The target is dihydrofolate reductase from Actinomycetes.

Target sequence: MTTTYLMTSTLNGFVAGPDNELDWLYDLPAADRDFSQFLSGVGALAMGASTYEAVLRDSELLTHPERWHQAHGDRAVWVFTHRELPAVPGANLRFATDVAAEHPAMLAAAGERDVFVAGGGALAAAFQAAGVLDRVVIGITPVLLAAGKPLFPGSARLRLTGVERQGQVAFLSYDVL

Starting binder sequence: MREELKKKFEEQVRYAKKKGRKPPSEPKEALGNYLAFRPTGLAIKAALERYADEIRELYEEVKKELS

Every structure and binding outcome described here is a computational prediction, not a measurement.

## Positions 4, 8, 36 and 43

What do E4->M, K8->R, A36->D and A43->Y do together? The binder's E4 rests against target D58, while K8, A36 and A43 only graze the target, A43 near S59 and A71.

The variant is predicted to bind better and becomes the parent sequence. M4 stays on D58, and R8 and D36 remain marginal. Y43, in the binder's third helix, reaches target V55, S59, L61, W68, A71 and H72, hydrogen bonding to H72. Filling this largely nonpolar pocket probably drives the gain, though the mutation is not tested alone.

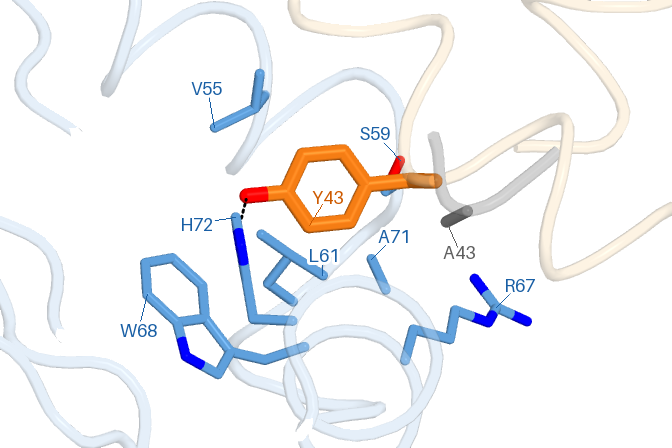
A43->Y among target V55, L61, W68 and H72, with the old side chain gray, the new one orange and target residues blue. The close-ups each come from a single predicted structure, whose polar contacts are dashed; some don't hold up in repeat predictions, and the text doesn't count them.

## Positions 12 and 36

How does the binder respond to Q12->V with D36->A? Q12, in its first helix, lies against target Y26, and D36 skims target A31 and F35.

The calculation finds little difference, so the parent sequence stays. V12 and A36 touch the same residues as before, suggesting that neither polar side chain is essential.

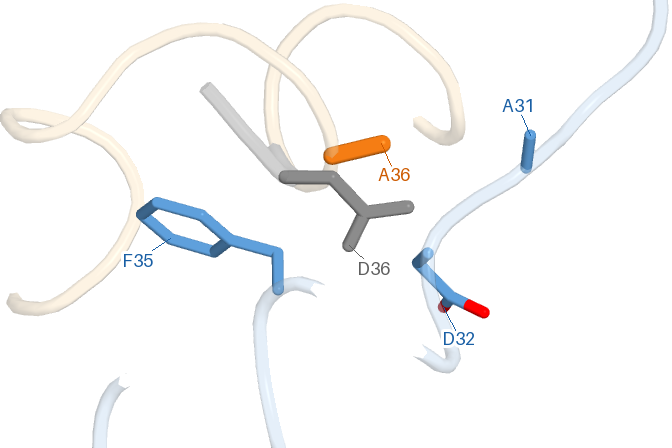
D36->A beside target A31, D32 and F35.

## Positions 12 and 38

What about Q12->S with R38->A? Q12 touches target Y26, and R38, in a binder loop, hydrogen bonds to the backbone of target V15.

Predicted binding is about the same, and neither mutation is kept. S12 still meets Y26, but A38 makes no lasting contact. The arginine's bond may be worth little, or new contacts from binder N33 and L42 may offset its loss.

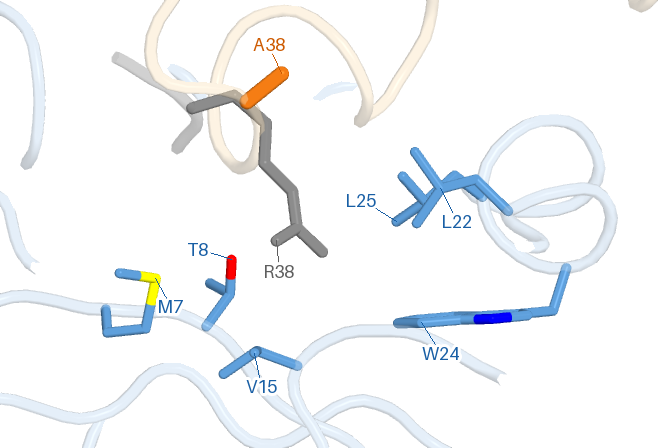
R38->A near target T8, V15 and L22.

## Positions 42 and 45

What happens with L42->N and K45->M, both in the third helix? L42 sits against target L39, and K45 brushes target F35 and S36.

This variant underperforms in silico and is dropped. N42 still reaches L39, while M45 has no steady partner. A likely cost is placing an amide, which needs hydrogen bonds, against a hydrocarbon side chain that offers none.

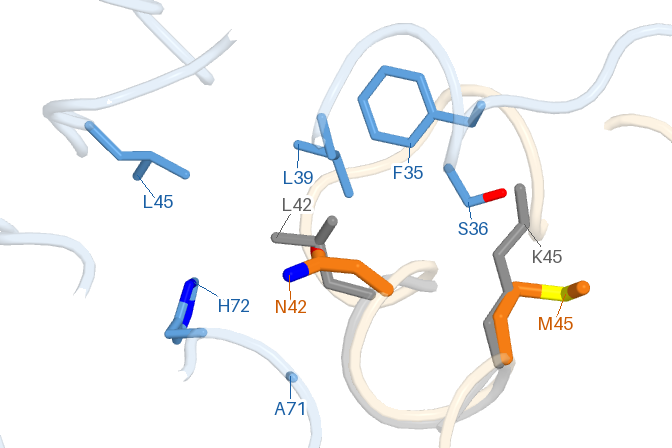
L42->N and K45->M near target F35, S36 and L39.

## Positions 42 and 50

How do L42->Q and R50->Q fare? In the parent sequence, L42 contacts target L39 and R50 contacts target Q70.

The calculation disfavors the pair, leaving the parent sequence in place. Q42 stays by L39, but Q50 loses its hold on Q70. Both amides at position 42 accompany a decline, which suggests a nonpolar site, although each comes with a second mutation.

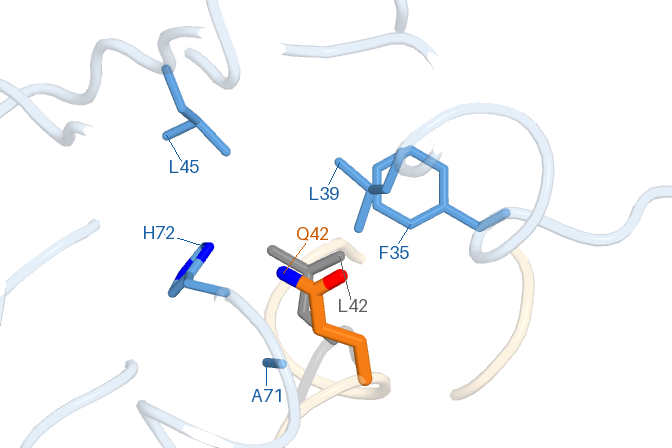
L42->Q near target F35, L39 and H72.

## Positions 12, 34, 37 and 39

What follows from combining Q12->V, Y34->F, F37->V and P39->F? Binder Q12 touches target Y26, Y34 touches L22 and L25, F37 touches L6, T8 and F171, and P39 touches T51 and A118.

The combination is predicted to bind worse and is set aside. V12 keeps Y26, F34 only L22, and V37 only T8. F39 spreads across target F35, L45, M47, T51, H72, F116 and A118. The extra contact brings no net benefit, perhaps because the ring crowds the site or because losses elsewhere outweigh it.

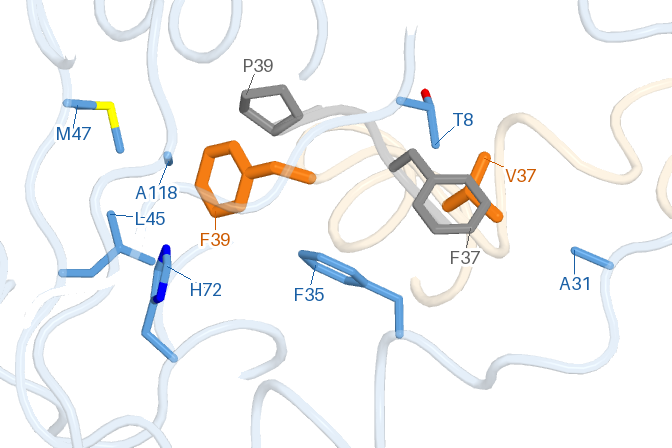
P39->F and F37->V among target T8, F35, M47 and A118.

## Positions 8 and 42

What is the effect of R8->K with L42->I? Binder R8 is only loosely near target L22 and Y26, while L42 leans on target L39.

This variant outperforms the parent sequence in silico and replaces it. K8, the starting residue, remains peripheral. I42 keeps L39 and adds target F35 and H72, so the likelier explanation is that isoleucine stays hydrophobic while its branching fits the site more closely.

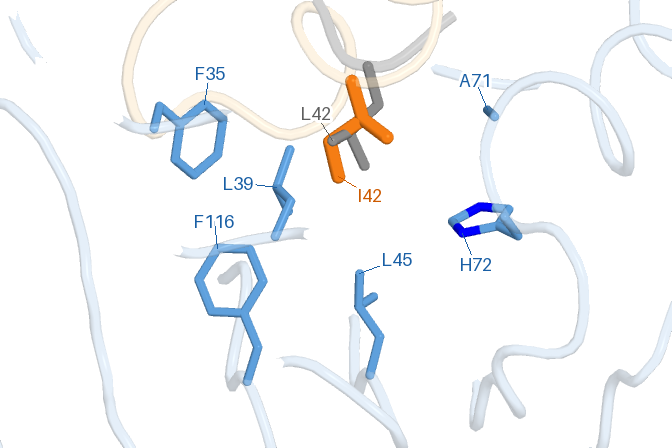
L42->I among target F35, L39 and H72.

## Positions 21, 33, 34 and 38

How does the binder take R21->N, N33->V, Y34->K and R38->F? R21 forms a salt bridge with target D27. N33 hydrogen bonds to the backbone of target P29, Y34 lies on L22 and Y26, and R38 hydrogen bonds to T8 and V15.

Predicted binding worsens, and the mutations are discarded. N21 loses the salt bridge. V33 and F38 make nonpolar contacts, including with target L25, but their side chains cannot hydrogen bond. New bonds, from K34 to Y26 and from V33's backbone to L28, apparently do not make up for the lost polar pairings.

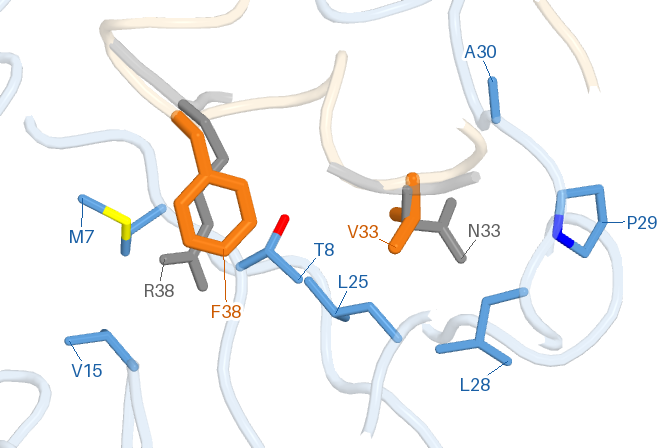
R38->F and N33->V near target T8, V15, L25 and P29.

## Positions 1 and 36

What comes of M1->F with D36->G? The binder's M1 lies against target S59 and R67, its backbone hydrogen bonded to E60. D36 lightly touches target T8, A31 and F35.

The variant is strongly disfavored by the calculation and is not kept. It cannot be placed reliably on the target, so there are no new contacts to interpret. A rigid ring may fit poorly at the terminus, or glycine may loosen the second helix.

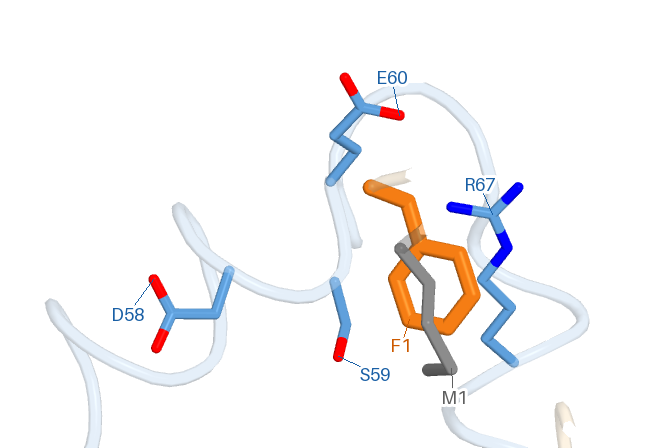
M1->F near target S59, E60 and R67.

## Positions 34 and 43

Where do Y34->R and Y43->A lead? Binder Y34 contacts target L22 and Y26, and Y43 occupies the pocket around target W68 and H72.

They lead to far worse predicted binding, with no dependable bound structure, and the parent sequence stands. Alanine would leave the pocket mostly empty, a plausible cause, though R34 may contribute.

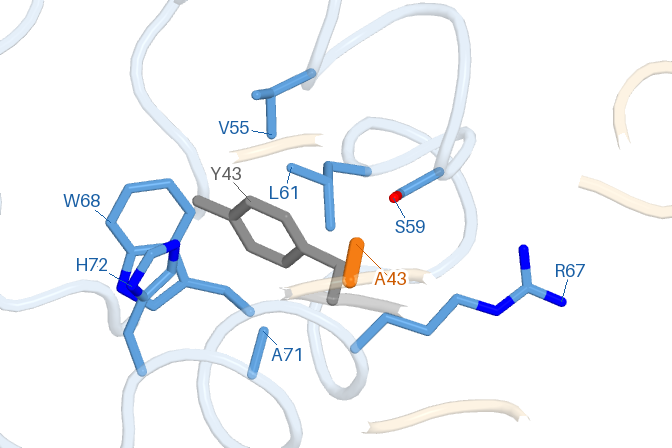
Y43->A near target V55, L61, W68 and H72.

## Positions 29 and 34

What do E29->Q and Y34->V change in the second helix? E29 just reaches target A30, while Y34 rests on target L22 and Y26.

The variant performs about equally in silico and is not adopted. Q29 is as marginal as before, and V34 keeps Y26 but gives up L22. Position 34 apparently does not require an aromatic ring.

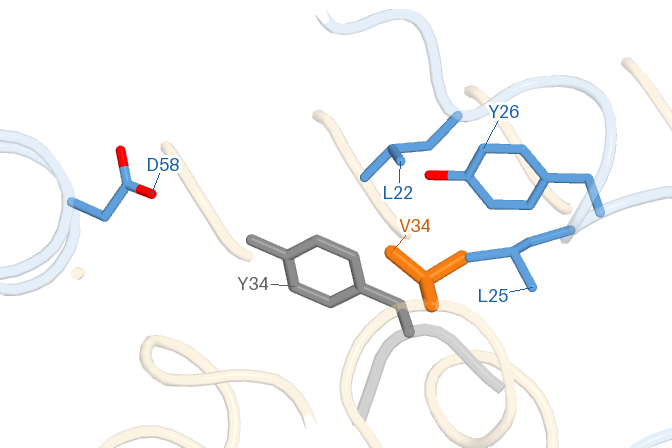
Y34->V near target L22, L25 and Y26.

## Positions 46 and 50

How does A46->F combine with R50->K? Binder A46 sits against target Q70 and A71, and R50 also touches Q70.

This pair underperforms by a wide margin in silico and is rejected. F46 retains only Q70, which K50 hardly reaches. Alanine may allow a close approach between helices that phenylalanine obstructs, but the two mutations cannot be separated.

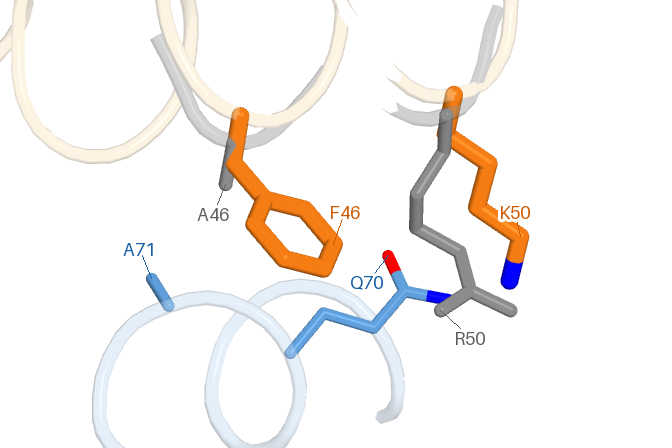
A46->F and R50->K beside target Q70 and A71.

## Positions 36 and 43

What results from D36->A with Y43->K? Binder D36 skims target T8, A31 and F35, while Y43 fills its pocket and hydrogen bonds to target H72.

The variant is predicted to bind much worse, has no trustworthy placement and is dropped. Since D36->A was tolerated earlier, suspicion falls on K43, which would bring a charge into largely nonpolar surroundings.

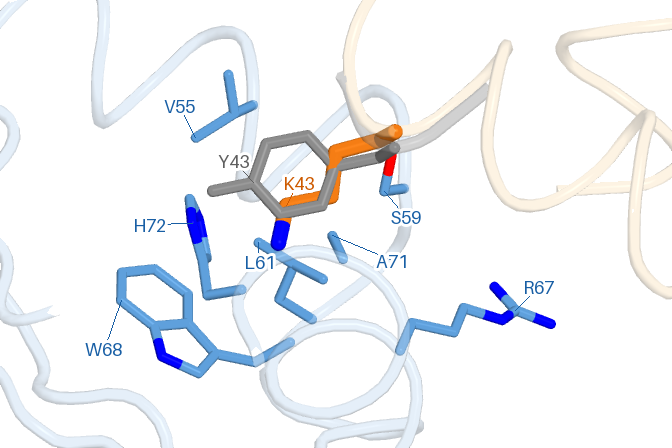
Y43->K, with the variant overlaid on the parent's pose, near target V55, L61, W68 and H72.

## Positions 37 and 43

And if Y43->K is paired with F37->Y? Binder F37 contacts target L6, M7, T8, F35 and F171, and Y43 sits in the pocket by target W68.

The calculation heavily disfavors this variant too, finding no convincing complex, so the parent sequence remains. Every variant that removes Y43 fares this way, which points to it as an anchor and leaves the effect of Y37 unknown.

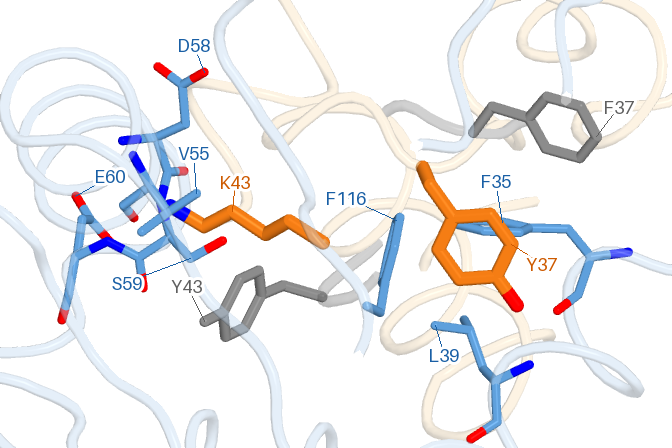
F37->Y and Y43->K, overlaid on the parent's pose, near target F35, L39, V55 and S59.

## Positions 36 and 50

What does D36->A do alongside R50->N? Binder D36 is at the fringe of target T8, A31 and F35, and R50 lies against target Q70.

The calculation favors this variant, making it the new parent sequence. N50 keeps Q70, and A36 lightly touches target A31, R33, D34 and F35. Backbone hydrogen bonds appear from binder M1 to target D58 and from binder F37 to target T8. The gain may reflect a small shift in seating, as the mutated residues' own contacts explain little.

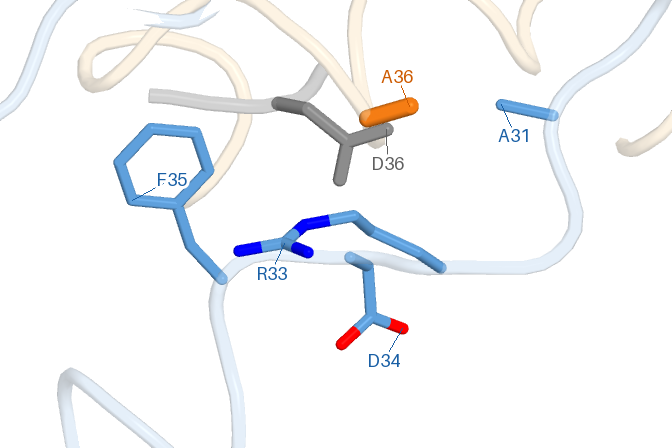
D36->A beside target A31, R33, D34 and F35.

## Positions 4 and 37

How do M4->D and F37->N affect the design? Binder M4 touches target D58. F37 contacts target T8, L25, L28, A31 and V169, with a backbone hydrogen bond to T8.

The variant is predicted to bind better and is carried forward. N37 keeps T8, including that bond, and L25. It also hydrogen bonds to target R33, as the backbone of binder A36 now does. These polar links plausibly repay the lost ring. D4 puts a negative charge near D58, so it may be tolerated rather than helpful.

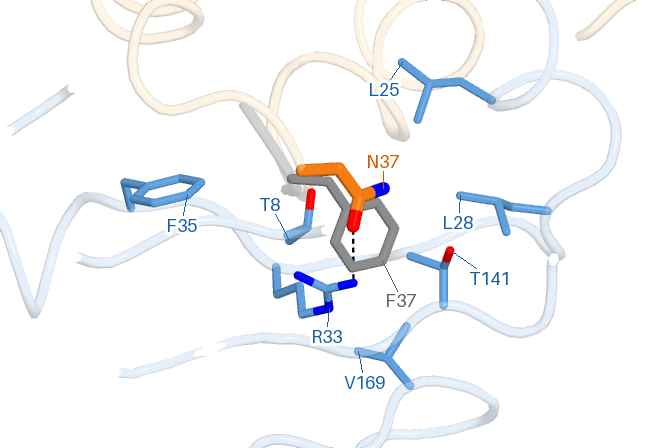
F37->N among target T8, L25 and R33.

## Positions 11 and 36

What happens with E11->K and A36->P? Binder E11 hydrogen bonds to target Y26, and A36 nestles against target R33, bonding to it through the backbone.

The variant underperforms in silico, so the parent sequence is retained. K11 trades Y26 for a salt bridge with target D23. P36 loses R33, and neighboring N37 loses its bonds to T8 and R33. Proline restricts the backbone and has no amide hydrogen, so it probably disturbs this network.

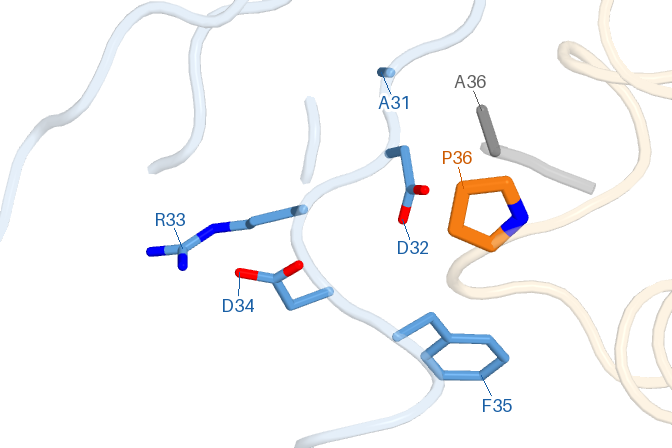
A36->P near target R33, D34 and F35.

## Positions 1 and 35

What about M1->I with L35->T? Binder M1 touches target S59 and R67 and makes backbone hydrogen bonds to D58 and E60. Binder L35 grazes target R33, D34 and F35.

Predicted binding is far worse, and the variant is discarded. I1 keeps the methionine's contacts and T35 stays marginal, though binder A36 loses its bond to target R33. The contacts do not explain so large a drop; threonine may destabilize the second helix.

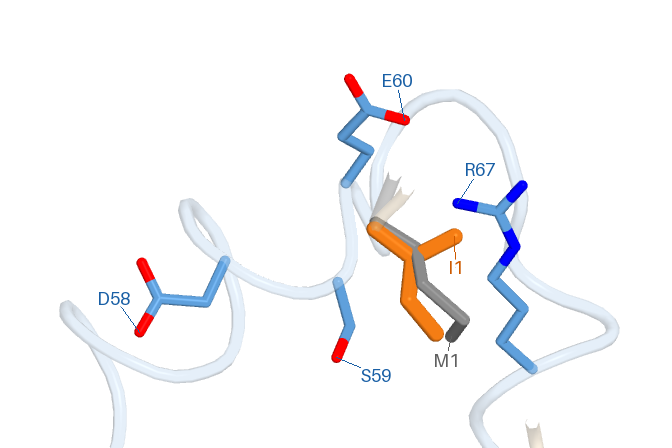
M1->I near target D58, S59, E60 and R67.

## What the target wants

The best design is the variant that introduces D4 and N37. It differs from the start by E4->D, F37->N, L42->I, A43->Y and R50->N, and is predicted to bind far better.

Final binder sequence: MREDLKKKFEEQVRYAKKKGRKPPSEPKEALGNYLANRPTGIYIKAALENYADEIRELYEEVKKELS

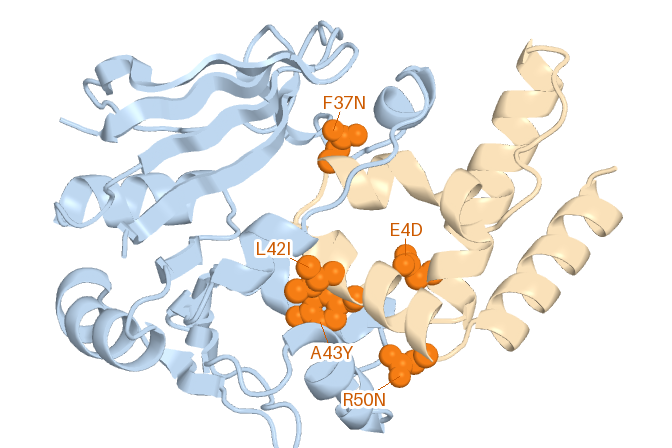
The final complex, with the target pale blue, the binder pale orange and the side chains that differ from the start as orange spheres.

The predictions most clearly favor tyrosine at binder position 43, filling the pocket by target V55 and A71 and hydrogen bonding to H72. Nearby, they favor hydrophobic isoleucine at 42 against target L39, small alanine at 46, and asparagine at 50 against target Q70.

Around the end of the second helix, they favor hydrogen bonding: binder N33 to the target backbone at L25, L28 and P29, and binder A36 and N37 to target R33. Binder E11 and Y15 hold target Y26 and D27, and M1 holds the stretch from D58 to E60, while positions 12 and 29 appear tolerant.

The calculation disfavors variants with alanine or lysine at 43, amides at 42, phenylalanine at 39 or 46, glycine or proline at 36, or a replacement for M1. All of these come with other mutations, so the warnings that recur, at 43 and 42, are the best supported.